Client: The target is the afimbrial adhesin AFA-III from Escherichia coli.

Its sequence is: HHHHHHGLVPRGSEECQVRVGDLTVAKTRGQLTDAAPIGPVTVQALGCNARQVALKADTDNFEQGKFFLISDNNRDKLYVNIRPMDNSAWTTDNGVFYKNDVGSWGGTIGIYVDGQQTNTPPGNYTLTLTGGYWAKDNKQGFTPSGTTGTTKLTVT

The starting minibinder is: MSEELERVLRSRPDLRRRARRVARRLRRRGRSVAAGAIREHNAVFRMYQDGEISADIFLNAFDVIISRIEEKLDQ

In silico complex, binder last:
């Protein structure tokens, strides 16, 4: 009878909705290098032909210009770079990652380990990204519209 | 379309059909119309081939990527 709904509810009849997929992967510490992405995060935009598609990291996943996955105990960080896997042009601004050109976009966002972090403590690490669009007249530049996707990484 | 891609798509005959159609359309139009999405596919497929992501993760990404290629071909 009690309903707990914590994510954005897509508004399918409204302008621009950006769906962000969940991702669950496991890696050993030795695999935490910049040689390959941790995994692809799916992104699908609906009705975004006049908008700059964007993703915003949760405040717990961005600090001092850097993105990271955070461990469940909030003690350990795995620093990452976020890039579109089709090499389209996107910009990062204060925890927001947005496509430079207007237009709907579907594809994958790669989450790449920053450098070599092979000493990362074992545990469960999370990065949360919310879909939306870049809006110049928003003080933060980002307007949430779509879903939130969670990337979960088990490090062993 | 490679034999390994055909095998992983076996569990998703809808995606396999779309992939075959896209392959035919790309041969006619040229691969340059969707070069970025094809590059993206190759990178994600390599992750699957190397055991870095599961088949389910690959198939979810493939669905999104093939949709982008279809969009480029429809323009």

Consultant: Every structure and effect I describe is a computed prediction, not a measurement.

Client: What does E40D+V64F do to the binder?

Consultant: It is predicted to diminish binding sharply. In the starting binder, Glu40 on helix 3 hydrogen bonds to the side chain and backbone of target Thr108, while Val64 on helix 4 rests against target Thr42, Gln44, Gly106 and Gly107. The candidate has no reliable placement. Aspartate may be too short for those bonds, phenylalanine too bulky for that spot, or both.

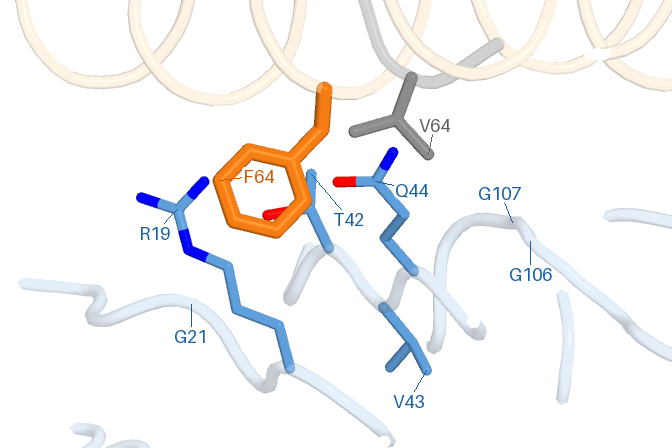
V64F is shown with the old side chain in gray, the new one in orange and target residues, including Thr42, Gln44 and Gly106, in blue. These views use one predicted model apiece and draw its polar contacts as dashes; the discussion ignores those that don't recur across predictions.

Client: And E40D+A61V?

Consultant: That is computed to be strongly unfavorable. The binder docks differently: its Asp40 trades the bonds to target Thr108 for one to Tyr112, and its Val61 touches target Thr108 as well as Pro40, where alanine lies originally. The shorter acid may be unable to hold the starting arrangement, though valine could contribute.

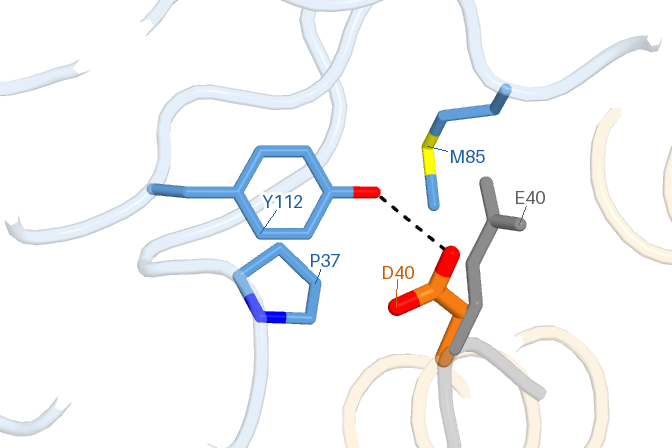
E40D appears with target Pro37, Met85 and Tyr112, the old binder laid onto the new pose.

Client: What about E40D+A61I?

Consultant: Predicted binding again falls steeply, this time without a dependable pose. Isoleucine could crowd target Pro40 where the binder's small Ala61 fits. All three candidates with Asp40 fare badly, suggesting that glutamate's reach matters, but none isolates that swap.

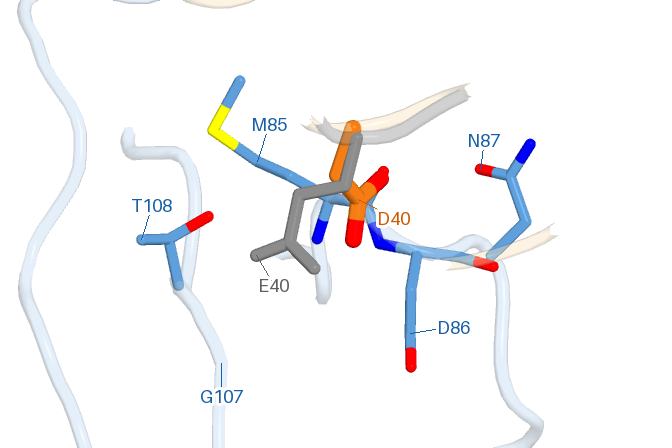
E40D is laid onto the earlier pose beside target Met85, Asp86 and Thr108.

Client: How does R39S+E40R fare?

Consultant: It is computed to be highly unfavorable, and its placement is uncertain. Binder Arg39 only grazes target Asp86 and Asn87. Binder Glu40 sits near that negative Asp86, so reversing its charge might seem helpful, but losing its bonds to target Thr108 plausibly costs more than any attraction repays.

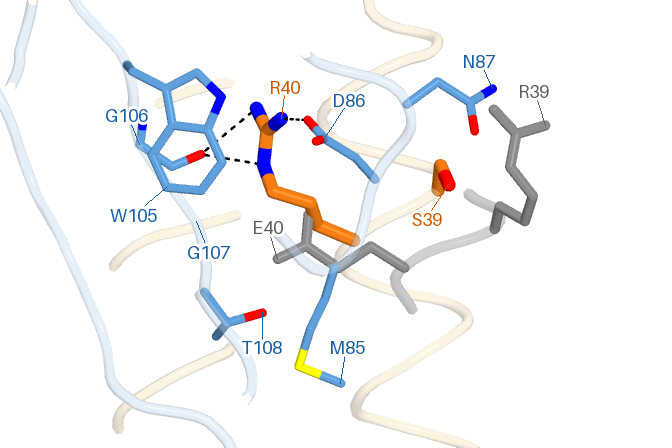
E40R and R39S are shown near target Asp86, Asn87 and Thr108.

Client: And E40R+M47K?

Consultant: This pair is predicted to diminish binding greatly, leaving no trustworthy pose. Besides replacing Glu40, it removes binder Met47, which lies over target Pro37, Gly39 and Pro40. That largely nonpolar patch probably offers lysine's charge little compensation for leaving water.

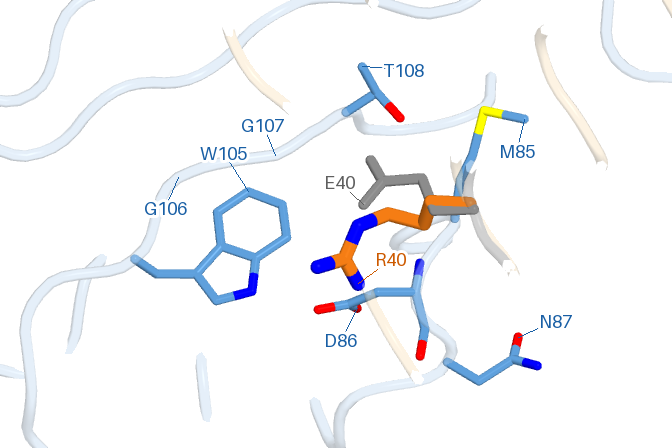
E40R is overlaid on the earlier pose with target Met85, Asp86 and Thr108.

Client: What happens with E52Q+A61E?

Consultant: It is computed to be unfavorable, and the binder shifts. Its loop residue Glu52 originally just brushes target Lys27 and Ala36, whereas Gln52 meets target Gly106 and bonds through its backbone to Gln44. Binder position 61 leaves target Pro40 and, as glutamate, hydrogen bonds to target Ser13. These new bonds apparently do not make up for the original arrangement.

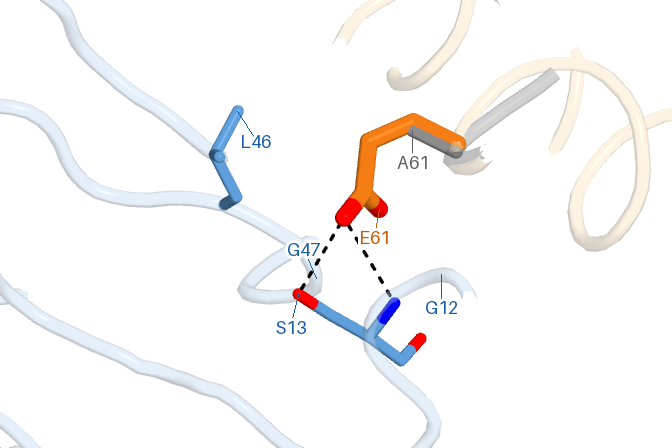
A61E appears with target Gly12, Ser13 and Leu46, the old binder laid onto the new pose.

Client: How about M47A+I57S?

Consultant: The prediction is much diminished binding, with no clear docking position. Binder Met47 covers the target's Pro37 to Pro40 stretch, and binder Ile57, on helix 4, touches target Leu23 and Pro40. Shrinking both likely strips away nonpolar contact around Pro40.

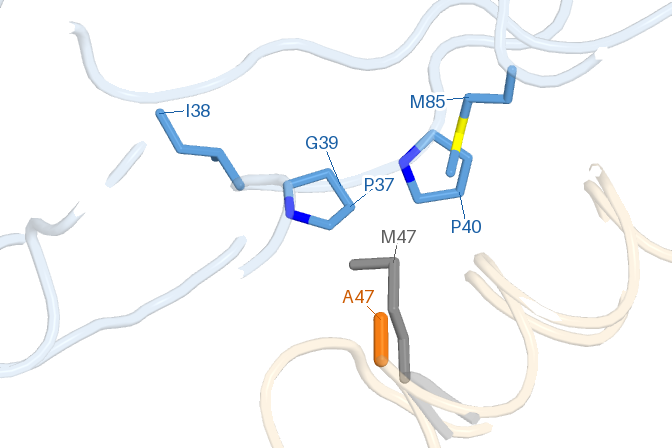
M47A is shown beside target Pro37, Gly39 and Pro40.

Client: What does A37Y+A61K give?

Consultant: A strongly unfavorable computed result. Binder Ala37 scarcely reaches target Asp86, while binder Ala61 sits against target Pro40. Both replacements are much larger, and lysine brings charge toward a nonpolar ring. Crowding is plausible, but there is no reliable pose to confirm it.

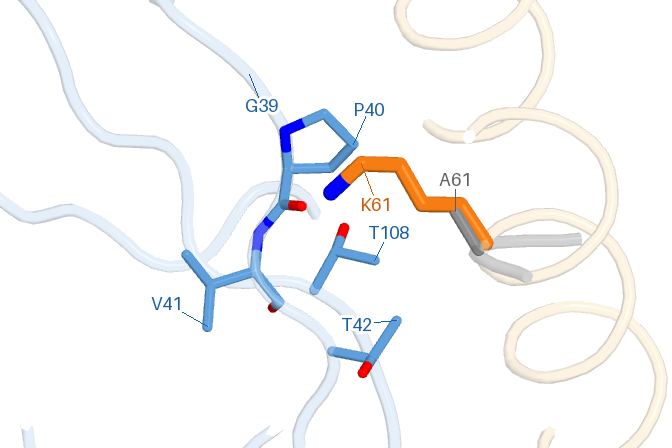
A61K is laid onto the earlier pose near target Pro40, Thr42 and Thr108.

Client: And R39F+V64H?

Consultant: That is predicted to diminish binding severely, and the binder cannot be placed with confidence. Its Arg39 is peripheral, but its Val64 lies against target Gly106 and Gly107, essentially on the strand's backbone. Histidine, like phenylalanine earlier, may fit there less well than compact valine, although neither swap comes alone.

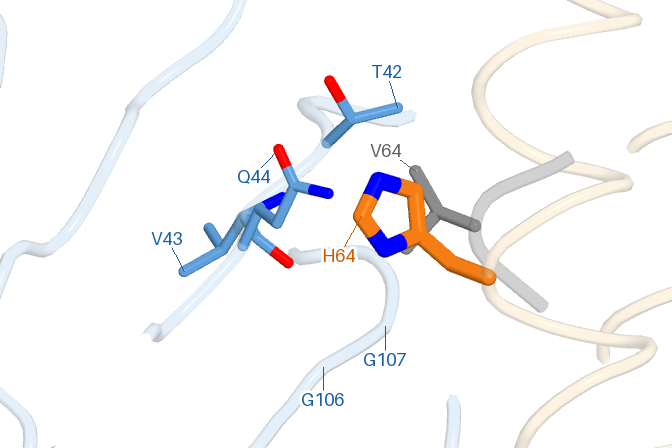
V64H is shown with target Thr42, Gln44, Gly106 and Gly107.

Client: What about I53V+I65M?

Consultant: It is computed to be very unfavorable, with no settled pose. The binder's loop residue Ile53 contacts target Pro40, and its Ile65 on helix 4 contacts target Thr108. Both swaps stay hydrophobic, so shape may matter, but the contacts do not explain so large a loss.

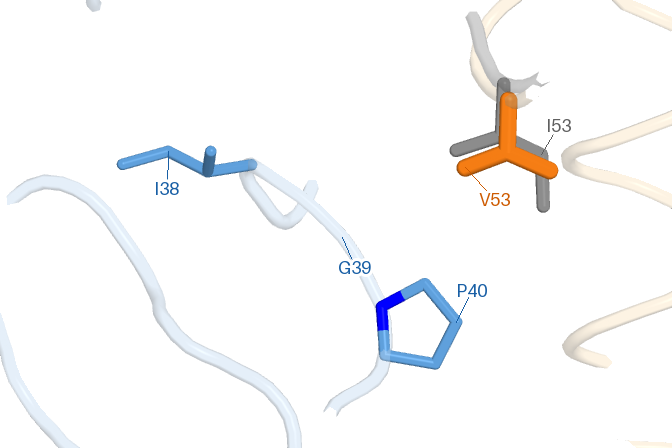
I53V appears beside target Ile38, Gly39 and Pro40.

Client: How does M47F+I53T do?

Consultant: Binding is predicted to diminish markedly, and no credible placement emerges. Both original binder residues touch target Pro40. A rigid ring may follow that surface less well than flexible methionine, while threonine offers less nonpolar area than isoleucine. The starting sequence remains the best design so far.

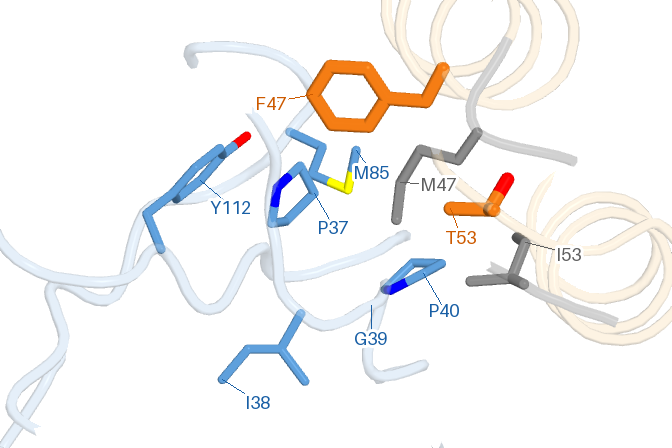
M47F and I53T are shown around target Pro37, Pro40 and Met85.

Client: And N60E+S67F?

Consultant: This candidate is predicted to boost binding and becomes the best design so far. On binder helix 4, Ser67 has no steady contact, but Phe67 lies across target Gln44, Leu46 and Gly106, plausibly burying surface that serine cannot reach. Binder Glu60 hydrogen bonds to target Thr42, which asparagine only skims. Binder Arg68 also gains a salt bridge to target Asp86 and a bond to the Gly106 backbone, while binder Ile57 and Ala61 lose touch with target Pro40. Either swap could contribute, and both carry forward.

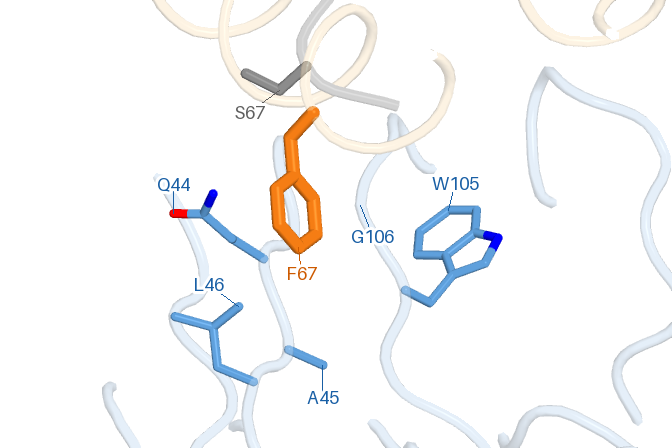
S67F is shown with target Gln44, Leu46, Trp105 and Gly106.

Client: What does adding D63A+E71V do?

Consultant: It is computed to be favorable, so both swaps join the best design so far. Binder position 63 has no steady target contact before or after. Neither does binder Glu71, but Val71 reaches target Ser104, and binder Phe67 now also touches target Trp105. Extended packing along helix 4 may explain the gain, though removing two negative charges could also matter.

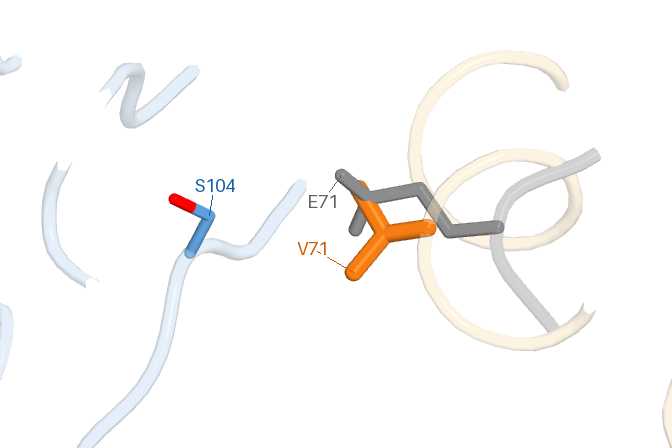
E71V appears next to target Ser104.

Client: How about M47Y+F67L on that design?

Consultant: It is predicted to diminish binding substantially. Binder Leu67 only grazes target Gln44, giving up the ring's coverage of Leu46, Trp105 and Gly106. Binder Tyr47 keeps target Pro37 and adds Ala36 and Met85, but loses Pro40, as does binder Val44. Two patches are disturbed together, and either could be responsible.

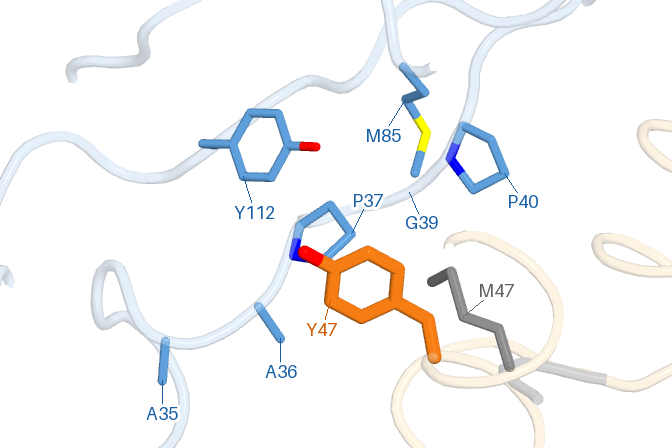
M47Y is shown among target Ala36, Pro37, Pro40 and Met85.

Client: And I57S+F67E?

Consultant: The computed effect is strongly unfavorable. Binder Ser57 hardly reaches target Leu23, which isoleucine rests against. Binder Glu67 hydrogen bonds to target Gln44 but loses phenylalanine's broad contact. A polar bond seems a poor exchange for nonpolar packing at these two sites.

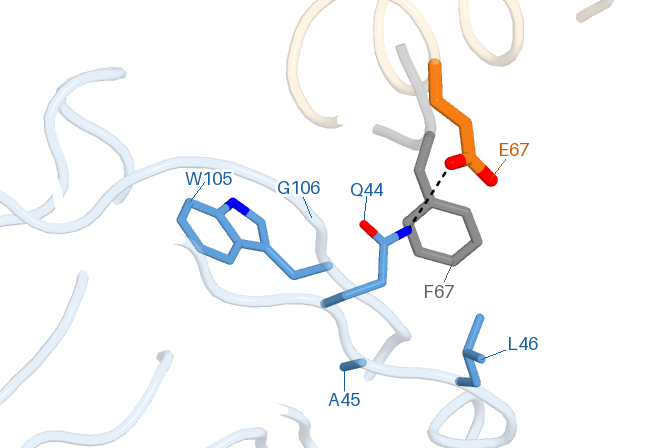
F67E appears with target Gln44, Leu46 and Trp105.

Client: What comes of M47V+F67I?

Consultant: Predicted binding drops far below that of the best design so far. Binder Val47 keeps target Pro37 but loses Pro40, and binder Ile67 retains only a faint touch on target Gln44. Hydrophobicity alone appears insufficient, since these branched side chains lack methionine's length and phenylalanine's flat face.

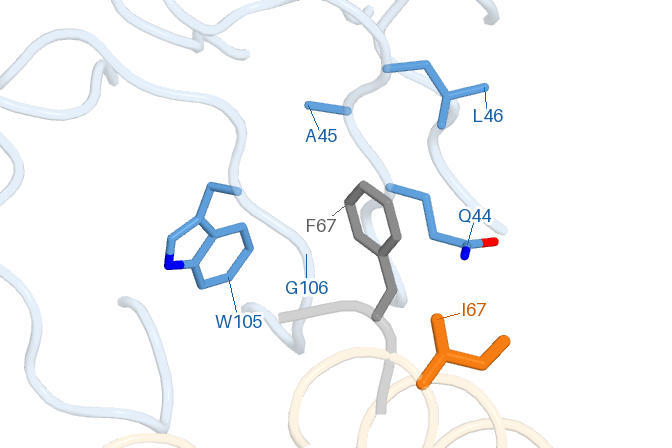
F67I is shown near target Gln44, Leu46 and Gly106.

Client: What about V64N+F67R?

Consultant: That is computed to be highly unfavorable. Binder Asn64 bonds to the backbone of target Val43 and keeps Gly106, but loses valine's contact with Thr42 and Gly107. Binder Arg67 merely brushes target Gln44. New salt bridges, from binder Glu52 to target Lys27 and binder Glu60 to target Arg19, apparently cannot replace the lost packing.

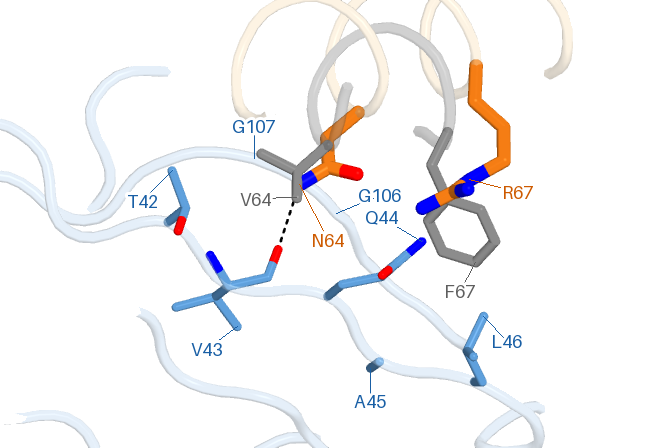
V64N and F67R are shown with target Thr42, Val43, Gln44 and Gly106.

Client: How does A34S+R39E fare?

Consultant: It is predicted to boost binding, and both swaps are kept. Binder loop position 34 has no steady contact either way. Binder Arg39 has none at this stage, whereas Glu39 hydrogen bonds to target Asn87, whose amide can donate to a carboxylate. Binder Glu52 also gains the salt bridge to target Lys27. These polar contacts may help because the packing residues remain, though the swaps' effects cannot be separated.

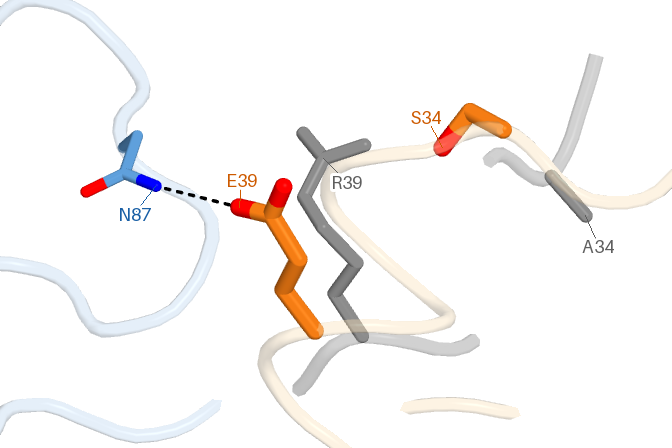
R39E and A34S are shown with target Asn87.

Client: And E52Y+A61N?

Consultant: This pair is predicted to diminish binding sharply and is not kept. Tyrosine cannot form binder Glu52's salt bridge with target Lys27, and asparagine adds bulk where binder Ala61 lightly touches target Thr42 and Thr108. With no dependable pose, either explanation is tentative.

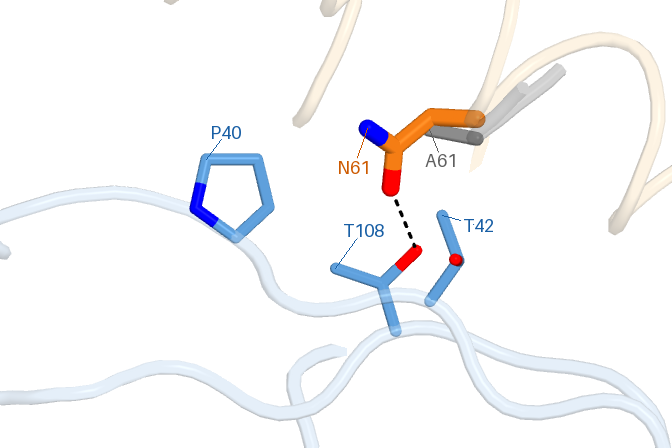
A61N appears beside target Pro40, Thr42 and Thr108.

Client: Which design is best overall?

Consultant: The one carrying A34S+R39E+N60E+D63A+S67F+E71V. Together these swaps are predicted to boost binding greatly over the start, with a confidently modelled interface.

Its sequence is: MSEELERVLRSRPDLRRRARRVARRLRRRGRSVSAGAIEEHNAVFRMYQDGEISADIFLEAFAVIIFRIEVKLDQ

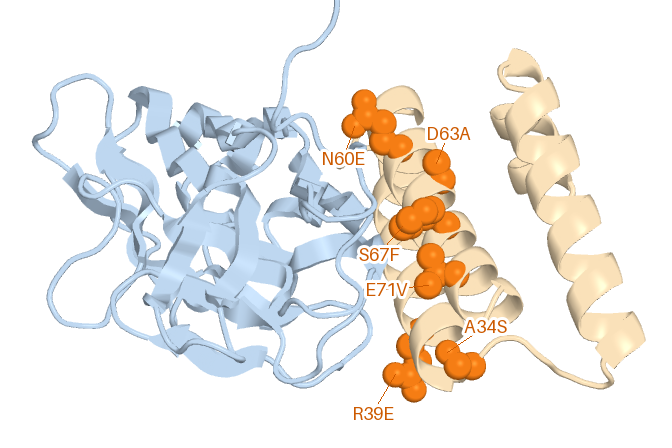
The whole final complex shows the target in pale blue and the binder in pale orange, with side chains that differ from the start as orange spheres.

Client: So what does this target want from a binder?

Consultant: The predictions favor well-fitted nonpolar side chains on two patches. Around target Pro40, the binder uses Val44, a long, flexible Met47, Ile53 and Ile57. Along the target's Thr42 to Leu46 and Ser104 to Gly107 stretches, it uses a compact Val64, an aromatic Phe67 and Val71.

They also favor polar partners around that packing: binder Glu40 for target Thr108, binder Arg68 for target Asp86, binder Glu39 for target Asn87 and binder Glu52 for target Lys27. Binder Glu60's bond to target Thr42 does not persist in the final model, so its role is less clear.

On the binder, the predictions argue against shortening Glu40 or reversing its charge, enlarging Ala61, putting rings or polar groups at position 64, and replacing Met47 or Phe67, even with the other hydrophobic residues tried. Because all the swaps come in pairs, each of these preferences is an inference, but extra hydrogen bonds and salt bridges repeatedly fail to rescue predicted binding once packing is lost.